The target is a tyrosine specific protein phosphatases domain-containing protein from the Cyanobacteriota/Melainabacteria group.

Target sequence: MQKFATTIKNFRQVSAWLYRGGQPKEEEFEQLKALGIRTVVCLRWNMNAIKKERALAEKHGLNFISIPLSYWILPTRKEIERFFSILDDEAMRPIYVHCVHGADRTGAFCAMHRIKCDNWTADQAYEEMKQAGFHRFKVHQFKWAVYGFAHRLERERRNSQRTSTLSQSKT

Starting binder sequence: MSREERVAKLKERFAEETKGMTPKEFNEHMDKVMSKYIKESPKESVEDALEAFNSLHEDLFRNQ

Modelled complex:
Amino acid sequence: MQKFATTIKNFRQVSAWLYRGGQPKEEEFEQLKALGIRTVVCLRWNMNAIKKERALAEKHGLNFISIPLSYWILPTRKEIERFFSILDDEAMRPIYVHCVHGADRTGAFCAMHRIKCDNWTADQAYEEMKQAGFHRFKVHQFKWAVYGFAHRLERERRNSQRTSTLSQSKT
Amino acid sequence: MSREERVAKLKERFAEETKGMTPKEFNEHMDKVMSKYIKESPKESVEDALEAFNSLHEDLFRNQ
């Protein structure tokens, strides 16, 4: 059997076009290219690391998108929305999303993807986060970012239904 | 009491409980609080607490 064995830390396939994991080493960018990855989404905060990776991704002909997330702080709505706008762009696919370890920031954004796009519950998404190595005793805020996201999405969907129902009652 | 008023009261209580905490300390404290809400409270109370927590976190740490 001849398959590309990836050496990238915590490498996982989420769907047909979405992959997740840790920071690729320089030599590992060829593995991403061999898998057919078109776009790397880096969630790291360190600007020097981002700058170096952008040059490396471009050298290998990969699109490079930076959404810097603080390790200790909840992602903003704008950061979450930007993530989904990238995922929704079919020209960007297949996508590799990563942070340092591929477990915390990456775990939170992939969990949000499961909730919004795969109709998973927050509990199901959190179980996947844990299975992928989420540091649940250190970065608690990412758990609650995921649960908060699920709650906001549910409330937004309820409000849309109420608006539609009110419009119908007028007719 | 309106939902907005309930969330505001929770946010004020959480702010008092976490006064002077670093982000790490804040996150540890609020994990205990939210875990208790999930375990012991009705769905609506959990939703109010999640909103209060997320709003407070943003106020405390996104504005510096």

All structures and effects on binding described here are computer predictions, not measurements.

## Design 1: positions 27 and 34

Asn27His + Met34Phe comes out behind the starting design in the prediction, with no reliable binding pose. In the binder's second helix, Asn27 originally hydrogen-bonds to the target's Gln141 and Trp72 backbone, while Met34 rests against target Trp144. Bulkier rings may fit poorly here, though neither replacement can be singled out.

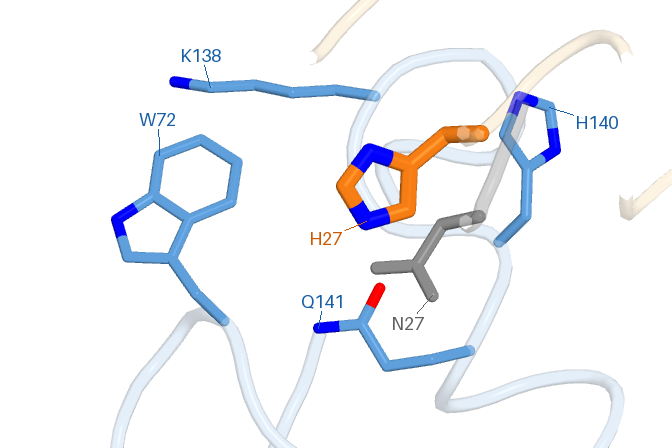
Asn27His beside target Trp72, Lys138, His140 and Gln141, with the old side chain gray, the new one orange and target residues blue. Only one of the repeated predictions is pictured each time, with dashes for its possible hydrogen bonds; the text counts only contacts that most of the models share.

## Design 2: positions 53 and 57

With Phe53Leu + His57Asn, the binder falls behind in the prediction and its placement becomes uncertain. Both replacements remove rings from the third helix: Phe53 lies against target Trp144, and His57 against target Ile73 and Leu74. Smaller side chains may cover this nonpolar surface less well.

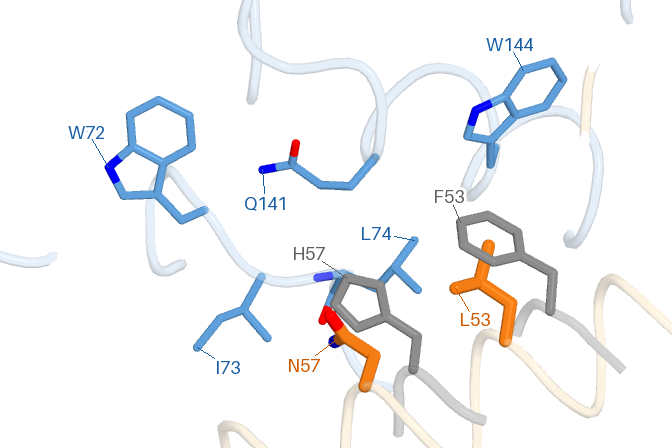
His57Asn and Phe53Leu with target Trp72, Ile73, Leu74, Gln141 and Trp144.

## Design 3: position 31

Asp31Val comes out far behind in the prediction. From the second helix, the binder's Asp31 hydrogen-bonds to target His140 and Trp144. Valine cannot make these bonds, which plausibly explains why the model finds no dependable pose.

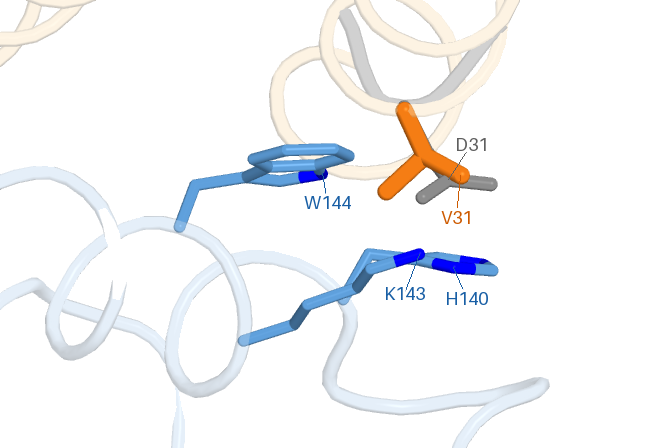
Asp31Val laid onto the earlier design's pose, near target His140, Lys143 and Trp144.

## Design 4: position 51

Glu51Gly leaves the prediction about level. Glu51, in the binder's third helix, only grazes target His151 and Arg155, and glycine makes no lasting contact, although the neighboring Leu50 now reaches target Gly148 and His151. The glutamate seems dispensable here, but the starting design remains the best design so far.

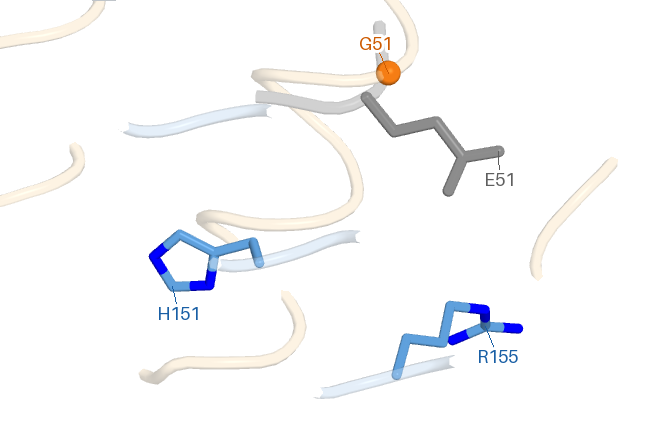
Glu51Gly with target His151 and Arg155.

## Design 5: position 31

The prediction puts Asp31Tyr far behind, without a trustworthy pose. Tyrosine can hydrogen-bond, but its hydroxyl sits at the end of a large ring, probably too far out to reproduce aspartate's bonds to target His140 and Trp144.

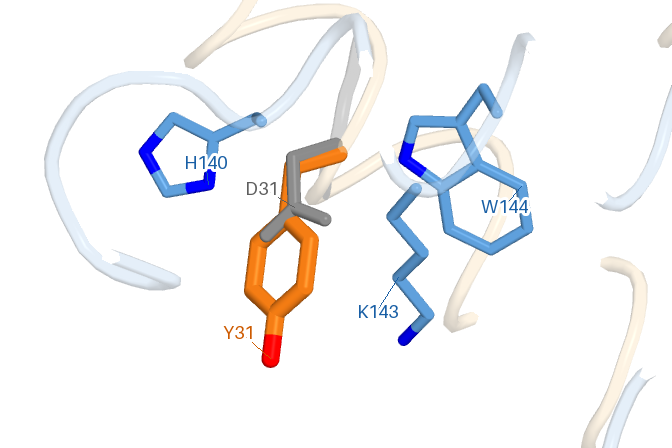
Asp31Tyr superimposed on the earlier design's pose, near target His140, Lys143 and Trp144.

## Design 6: position 47

Glu47His comes out roughly even in the prediction and is not kept. In the third helix, the binder's Glu47 leans on target His151 and forms a salt bridge with target Arg158. Histidine gives up the bridge but keeps the His151 contact and adds a hydrogen bond to it, apparently a fair exchange.

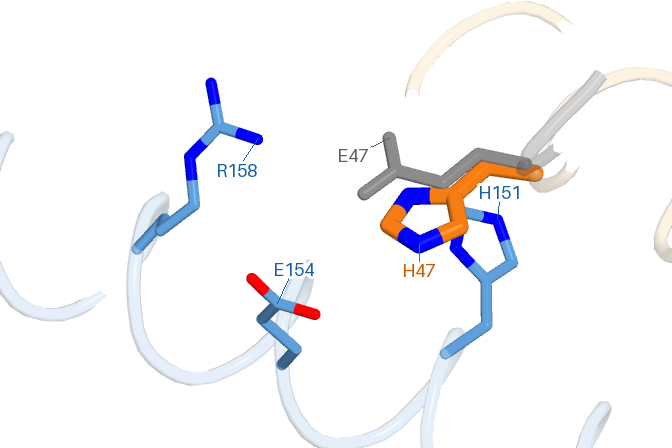
Glu47His with target His151, Glu154 and Arg158.

## Design 7: positions 34 and 62

Met34Ile + Arg62Gln makes little difference to the prediction, and neither replacement is carried forward. Isoleucine preserves methionine's nonpolar contact with target Trp144. In the binder's terminal loop, Gln62 retains arginine's contact with target Thr76, reaches Ile73 and hydrogen-bonds to the Leu74 backbone. Binder Glu47 also gains a salt bridge with target Arg155, and binder Phe53 meets target Leu74, yet these additions bring no clear advantage.

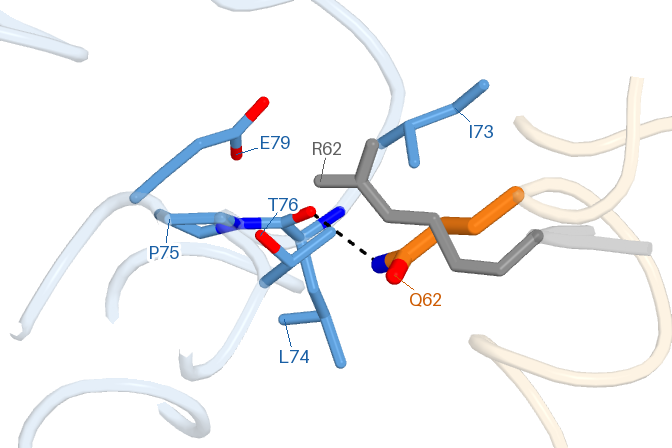
Arg62Gln with target Ile73, Leu74, Pro75, Thr76 and Glu79.

## Design 8: positions 31 and 53

Asp31Asn + Phe53Asn finishes about level in the prediction, so the starting design stays. Asparagine, close to aspartate in shape, keeps the hydrogen bonds from position 31 to target His140 and Trp144, suggesting that geometry matters more than charge. Binder Asn53 only brushes Trp144, so the phenylalanine ring appears expendable, at least alongside Asn31.

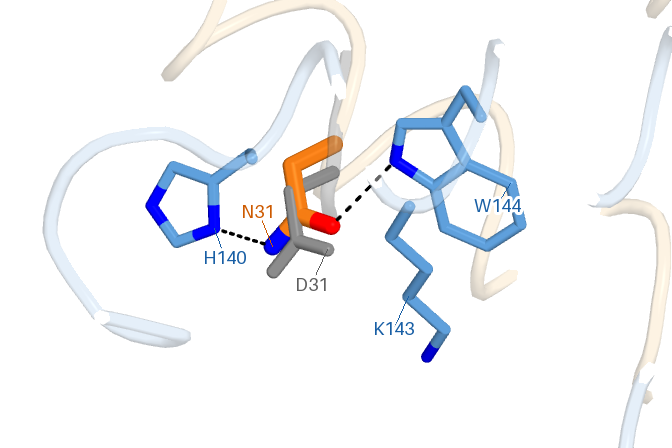
Asp31Asn with target His140, Lys143 and Trp144.

## Design 9: positions 31 and 53

Asp31Pro + Phe53Tyr lands far behind in the prediction, with no settled pose. Proline cannot replace aspartate's hydrogen bonds to target His140 and Trp144 and tends to disrupt helices. That is a likely cause, although the hydroxyl added at binder position 53, beside Trp144, may contribute.

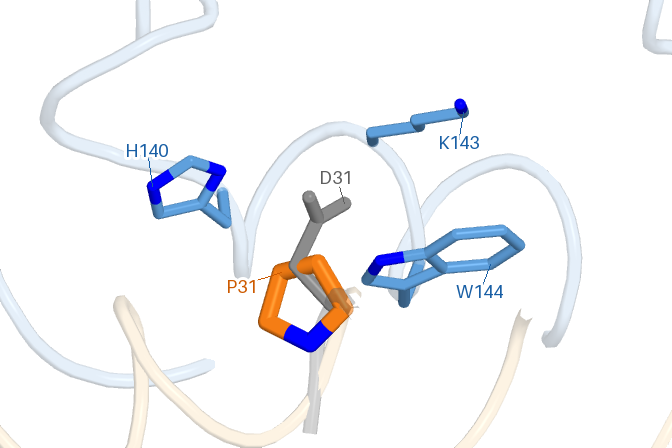
Asp31Pro laid onto the earlier design's pose, near target His140, Lys143 and Trp144.

## Design 10: positions 31 and 54

Asp31Thr + Asn54Asp also comes out far behind in the prediction and cannot be placed reliably. Threonine is polar, but its short, branched side chain may miss target His140 and Trp144. Binder Asn54, in the third helix, sits loosely among target Leu74, Trp144, Ala145, Gly148 and Arg152, and a charge in this mostly nonpolar site could carry its own cost.

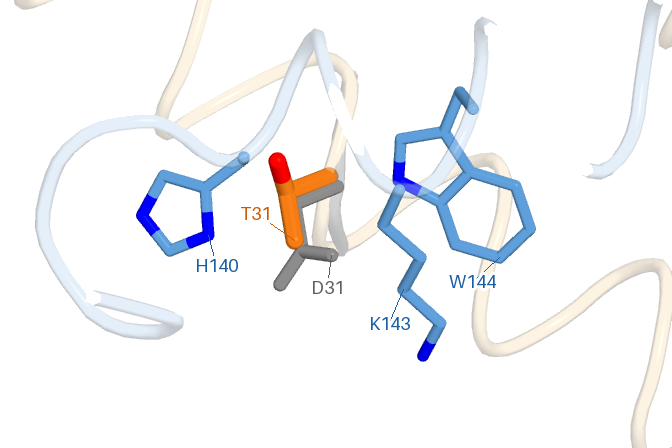
Asp31Thr superimposed on the earlier design's pose, near target His140, Lys143 and Trp144.

## Design 11: positions 31 and 47

The prediction places Asp31Arg + Glu47Lys far behind, again without a credible pose. Both replacements reverse a charge on the binder. Arginine is probably too long to mimic aspartate's bonds to target His140 and Trp144, and lysine cannot keep the salt bridge to target Arg158. Their separate effects are unknown.

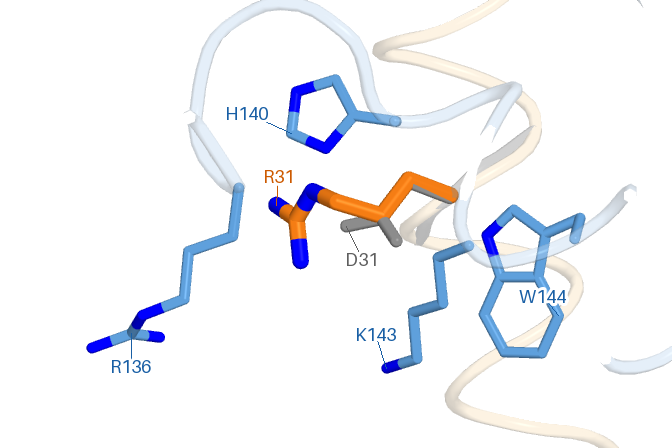
Asp31Arg laid onto the earlier design's pose, near target Arg136, His140, Lys143 and Trp144.

## Design 12: position 54

Asn54Leu comes out far ahead in the prediction and becomes the best design so far. Where asparagine only skims the surface, leucine settles against target Leu74, Trp144 and Arg152, and binder Leu50 gains contact with target Gly148. The likely reason is that a nonpolar side chain of similar size fills this site without burying a poorly paired amide.

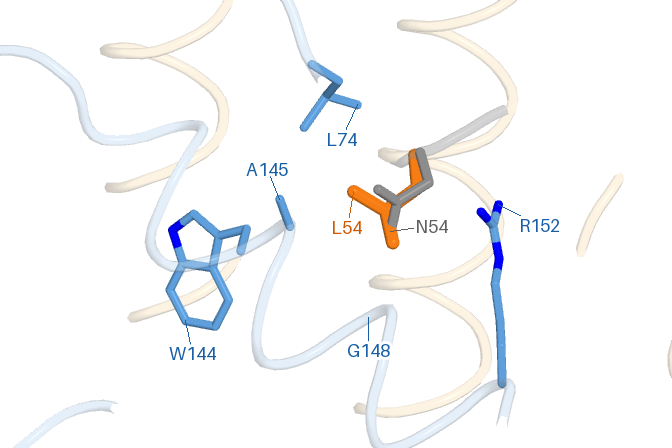
Asn54Leu with target Leu74, Trp144, Ala145, Gly148 and Arg152.

## Design 13: positions 34 and 58

Added to the Leu54 design, Met34Phe + Glu58His falls far behind in the prediction. Binder Phe34 still touches target Trp144, but binder Leu54 no longer does. In the third helix, Glu58's salt bridge with target Arg152 disappears, and histidine finds no stable partner. Either the lost charge pair or crowding by the new phenylalanine could be responsible.

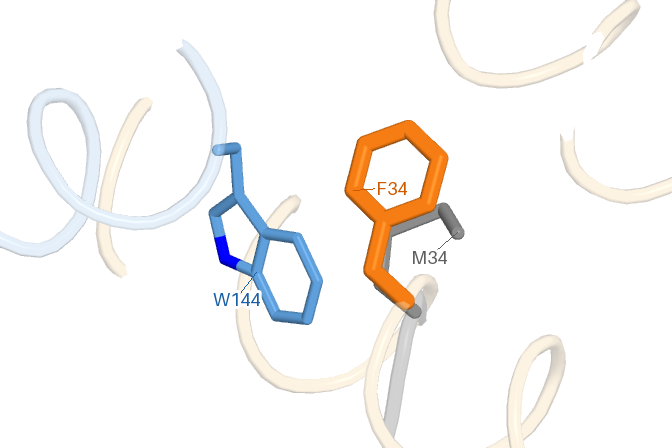
Met34Phe with target Trp144.

## Design 14: positions 53 and 54

Phe53Leu + Leu54Gln comes out far behind in the prediction. The binder shifts, with Leu53 leaving target Trp144 and only grazing target Leu74. Gln54 keeps the contact with Leu74 and hydrogen-bonds to the target's Pro75 backbone, but loses Trp144 and Arg152. Returning an amide to position 54 plausibly undoes leucine's benefit, though this pair does not isolate it.

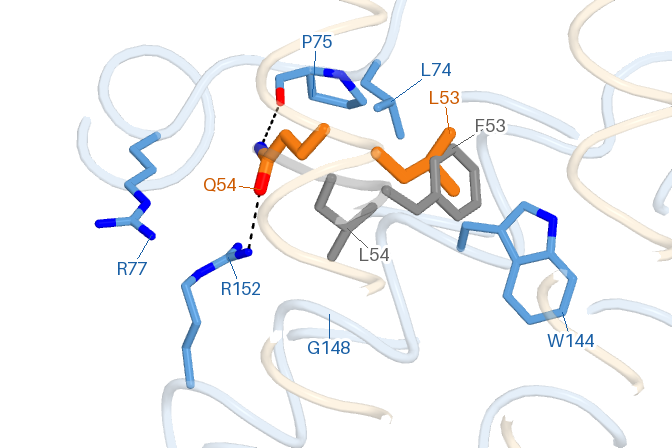
Leu54Gln and Phe53Leu with target Leu74, Pro75, Arg77, Trp144, Gly148 and Arg152.

## Design 15: positions 50 and 51

Leu50Asn + Glu51Asp moves ahead in the prediction, and both replacements join Leu54 in the best design so far. In the third helix, Leu50 lies against target Trp144, Tyr147 and Gly148, whereas asparagine touches Trp144 and hydrogen-bonds to its backbone. Asp51 keeps the salt bridge to target Arg152 that Glu51 makes in the Leu54 design, and adds a hydrogen bond to target His151. Binder Leu54 trades target Trp144 for Ala145. Short, well-placed polar groups may explain the gain, but the credit belongs to the pair.

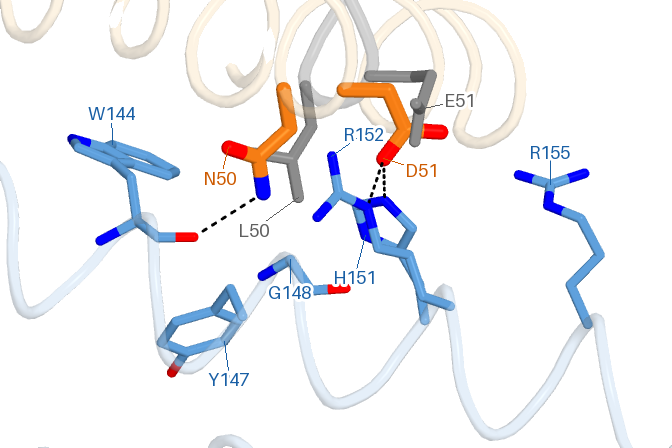
Leu50Asn and Glu51Asp with target Trp144, Tyr147, Gly148, His151, Arg152 and Arg155.

## Design 16: position 47

Glu47Leu drops far behind the best design so far in the prediction. Leucine keeps the contact with target His151 and removes a negative charge near target Glu154, so local contacts do not explain the result. Farther away, binder Leu54 loses target Arg152, and binder Arg62 loses a hydrogen bond to the target's Leu74 backbone. Since histidine is tolerated in the starting design, position 47 may need polarity more than charge.

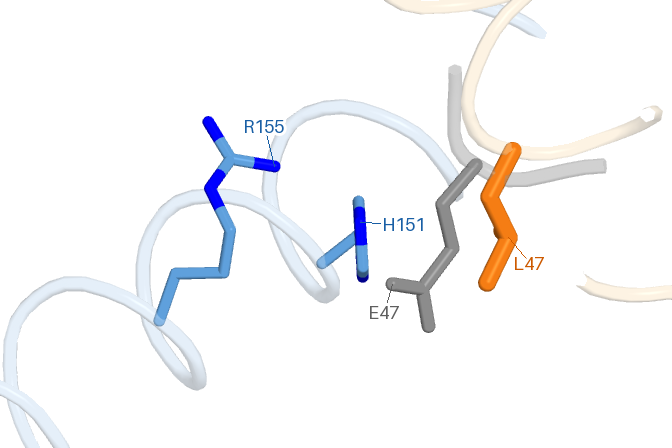
Glu47Leu with target His151 and Arg155.

## Design 17: positions 43 and 57

Lys43Arg + His57Leu comes out far behind in the prediction, leaving the pose undetermined. In the third helix, Lys43 forms a salt bridge with target Glu154, which arginine could in principle retain. Binder His57 lies against target Ile73 and Leu74 and here also hydrogen-bonds to the Leu74 backbone. Leucine's side chain cannot supply that bond, making it the likelier, though unproven, cause.

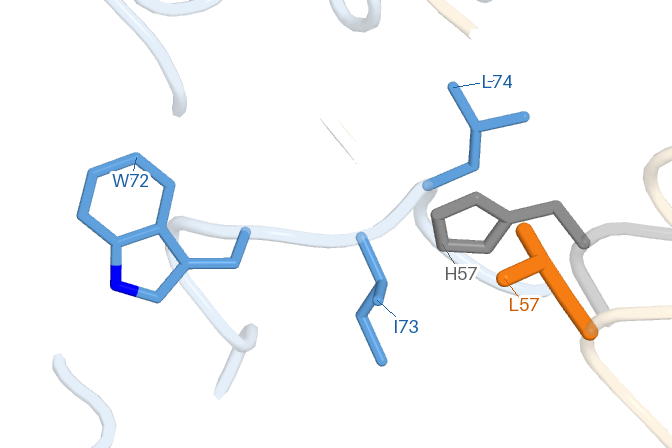
His57Leu with target Trp72, Ile73 and Leu74.

## Design 18: positions 3 and 35

Arg3Phe + Ser35Asn comes out ahead in the prediction, and both replacements are kept. In the binder's first helix, Arg3 puts a positive charge against target Arg155. Phenylalanine keeps the contact without the likely repulsion, offering a ring that can suit an arginine neighbor. Binder position 35, in the second helix, only skims target Trp144 before and after, while binder Asn50 loosens against Trp144 but keeps its backbone hydrogen bond. The contacts point toward Phe3, although it is never tested alone.

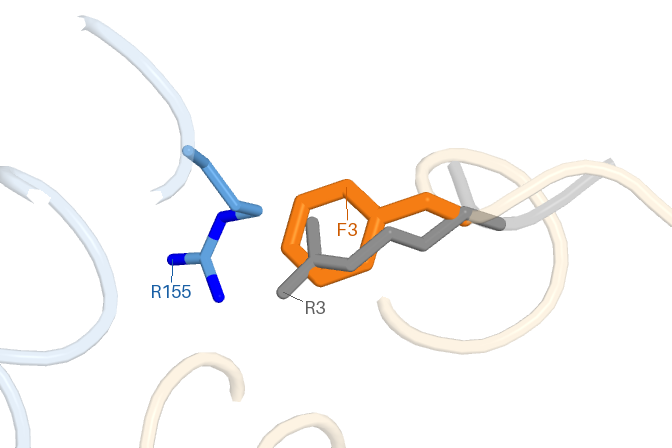
Arg3Phe with target Arg155.

## What the predictions favor

The best design overall carries Arg3Phe + Ser35Asn + Leu50Asn + Glu51Asp + Asn54Leu. It comes out far ahead of the start in the prediction, with a confidently modelled interface.

Final binder sequence: MSFEERVAKLKERFAEETKGMTPKEFNEHMDKVMNKYIKESPKESVEDANDAFLSLHEDLFRNQ

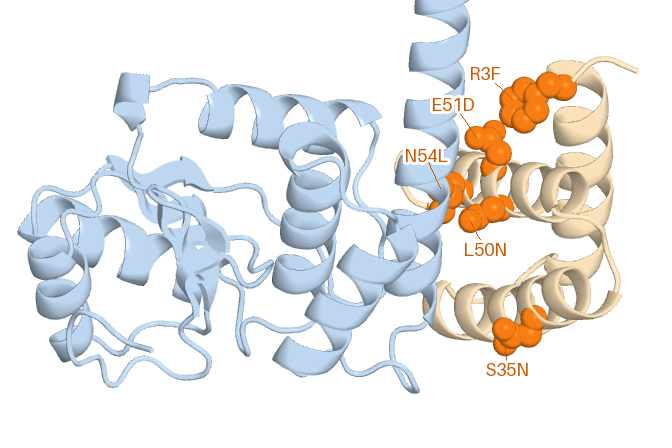
The whole final complex, with the target pale blue, the binder pale orange and side chains that differ from the start as orange spheres.

The predictions favor a binder that combines short hydrogen-bonding side chains with nonpolar cover around target Trp144. The clearest preferences are leucine at binder position 54, finally seated against target Ala145, Gly148 and Arg152, and aspartate or asparagine at position 31, bonded to target His140 and Trp144. Binder Met34, Ile38 and Phe53 surround Trp144, with some apparent latitude at 34 and 53.

Along the target's loop, binder Asn27 bonds to the Trp72 backbone and nearby Gln141, while binder His57, Phe61 and Arg62 cover Ile73. Asn27 and His57 look worth keeping, although they are only replaced in pairs. Along the target helix running from Trp144 to Arg155, the predictions favor binder Asn50 together with Asp51, which pairs with target Arg152. They also favor a polar residue at 47 beside target His151 and, more tentatively, an uncharged ring at 3 beside target Arg155.

The main things to avoid are side chains at binder position 31 that depart from aspartate's shape, an amide or acid at 54, and leucine at 47. Phenylalanine at 34 is also suspect, since both designs containing it come out behind in the prediction.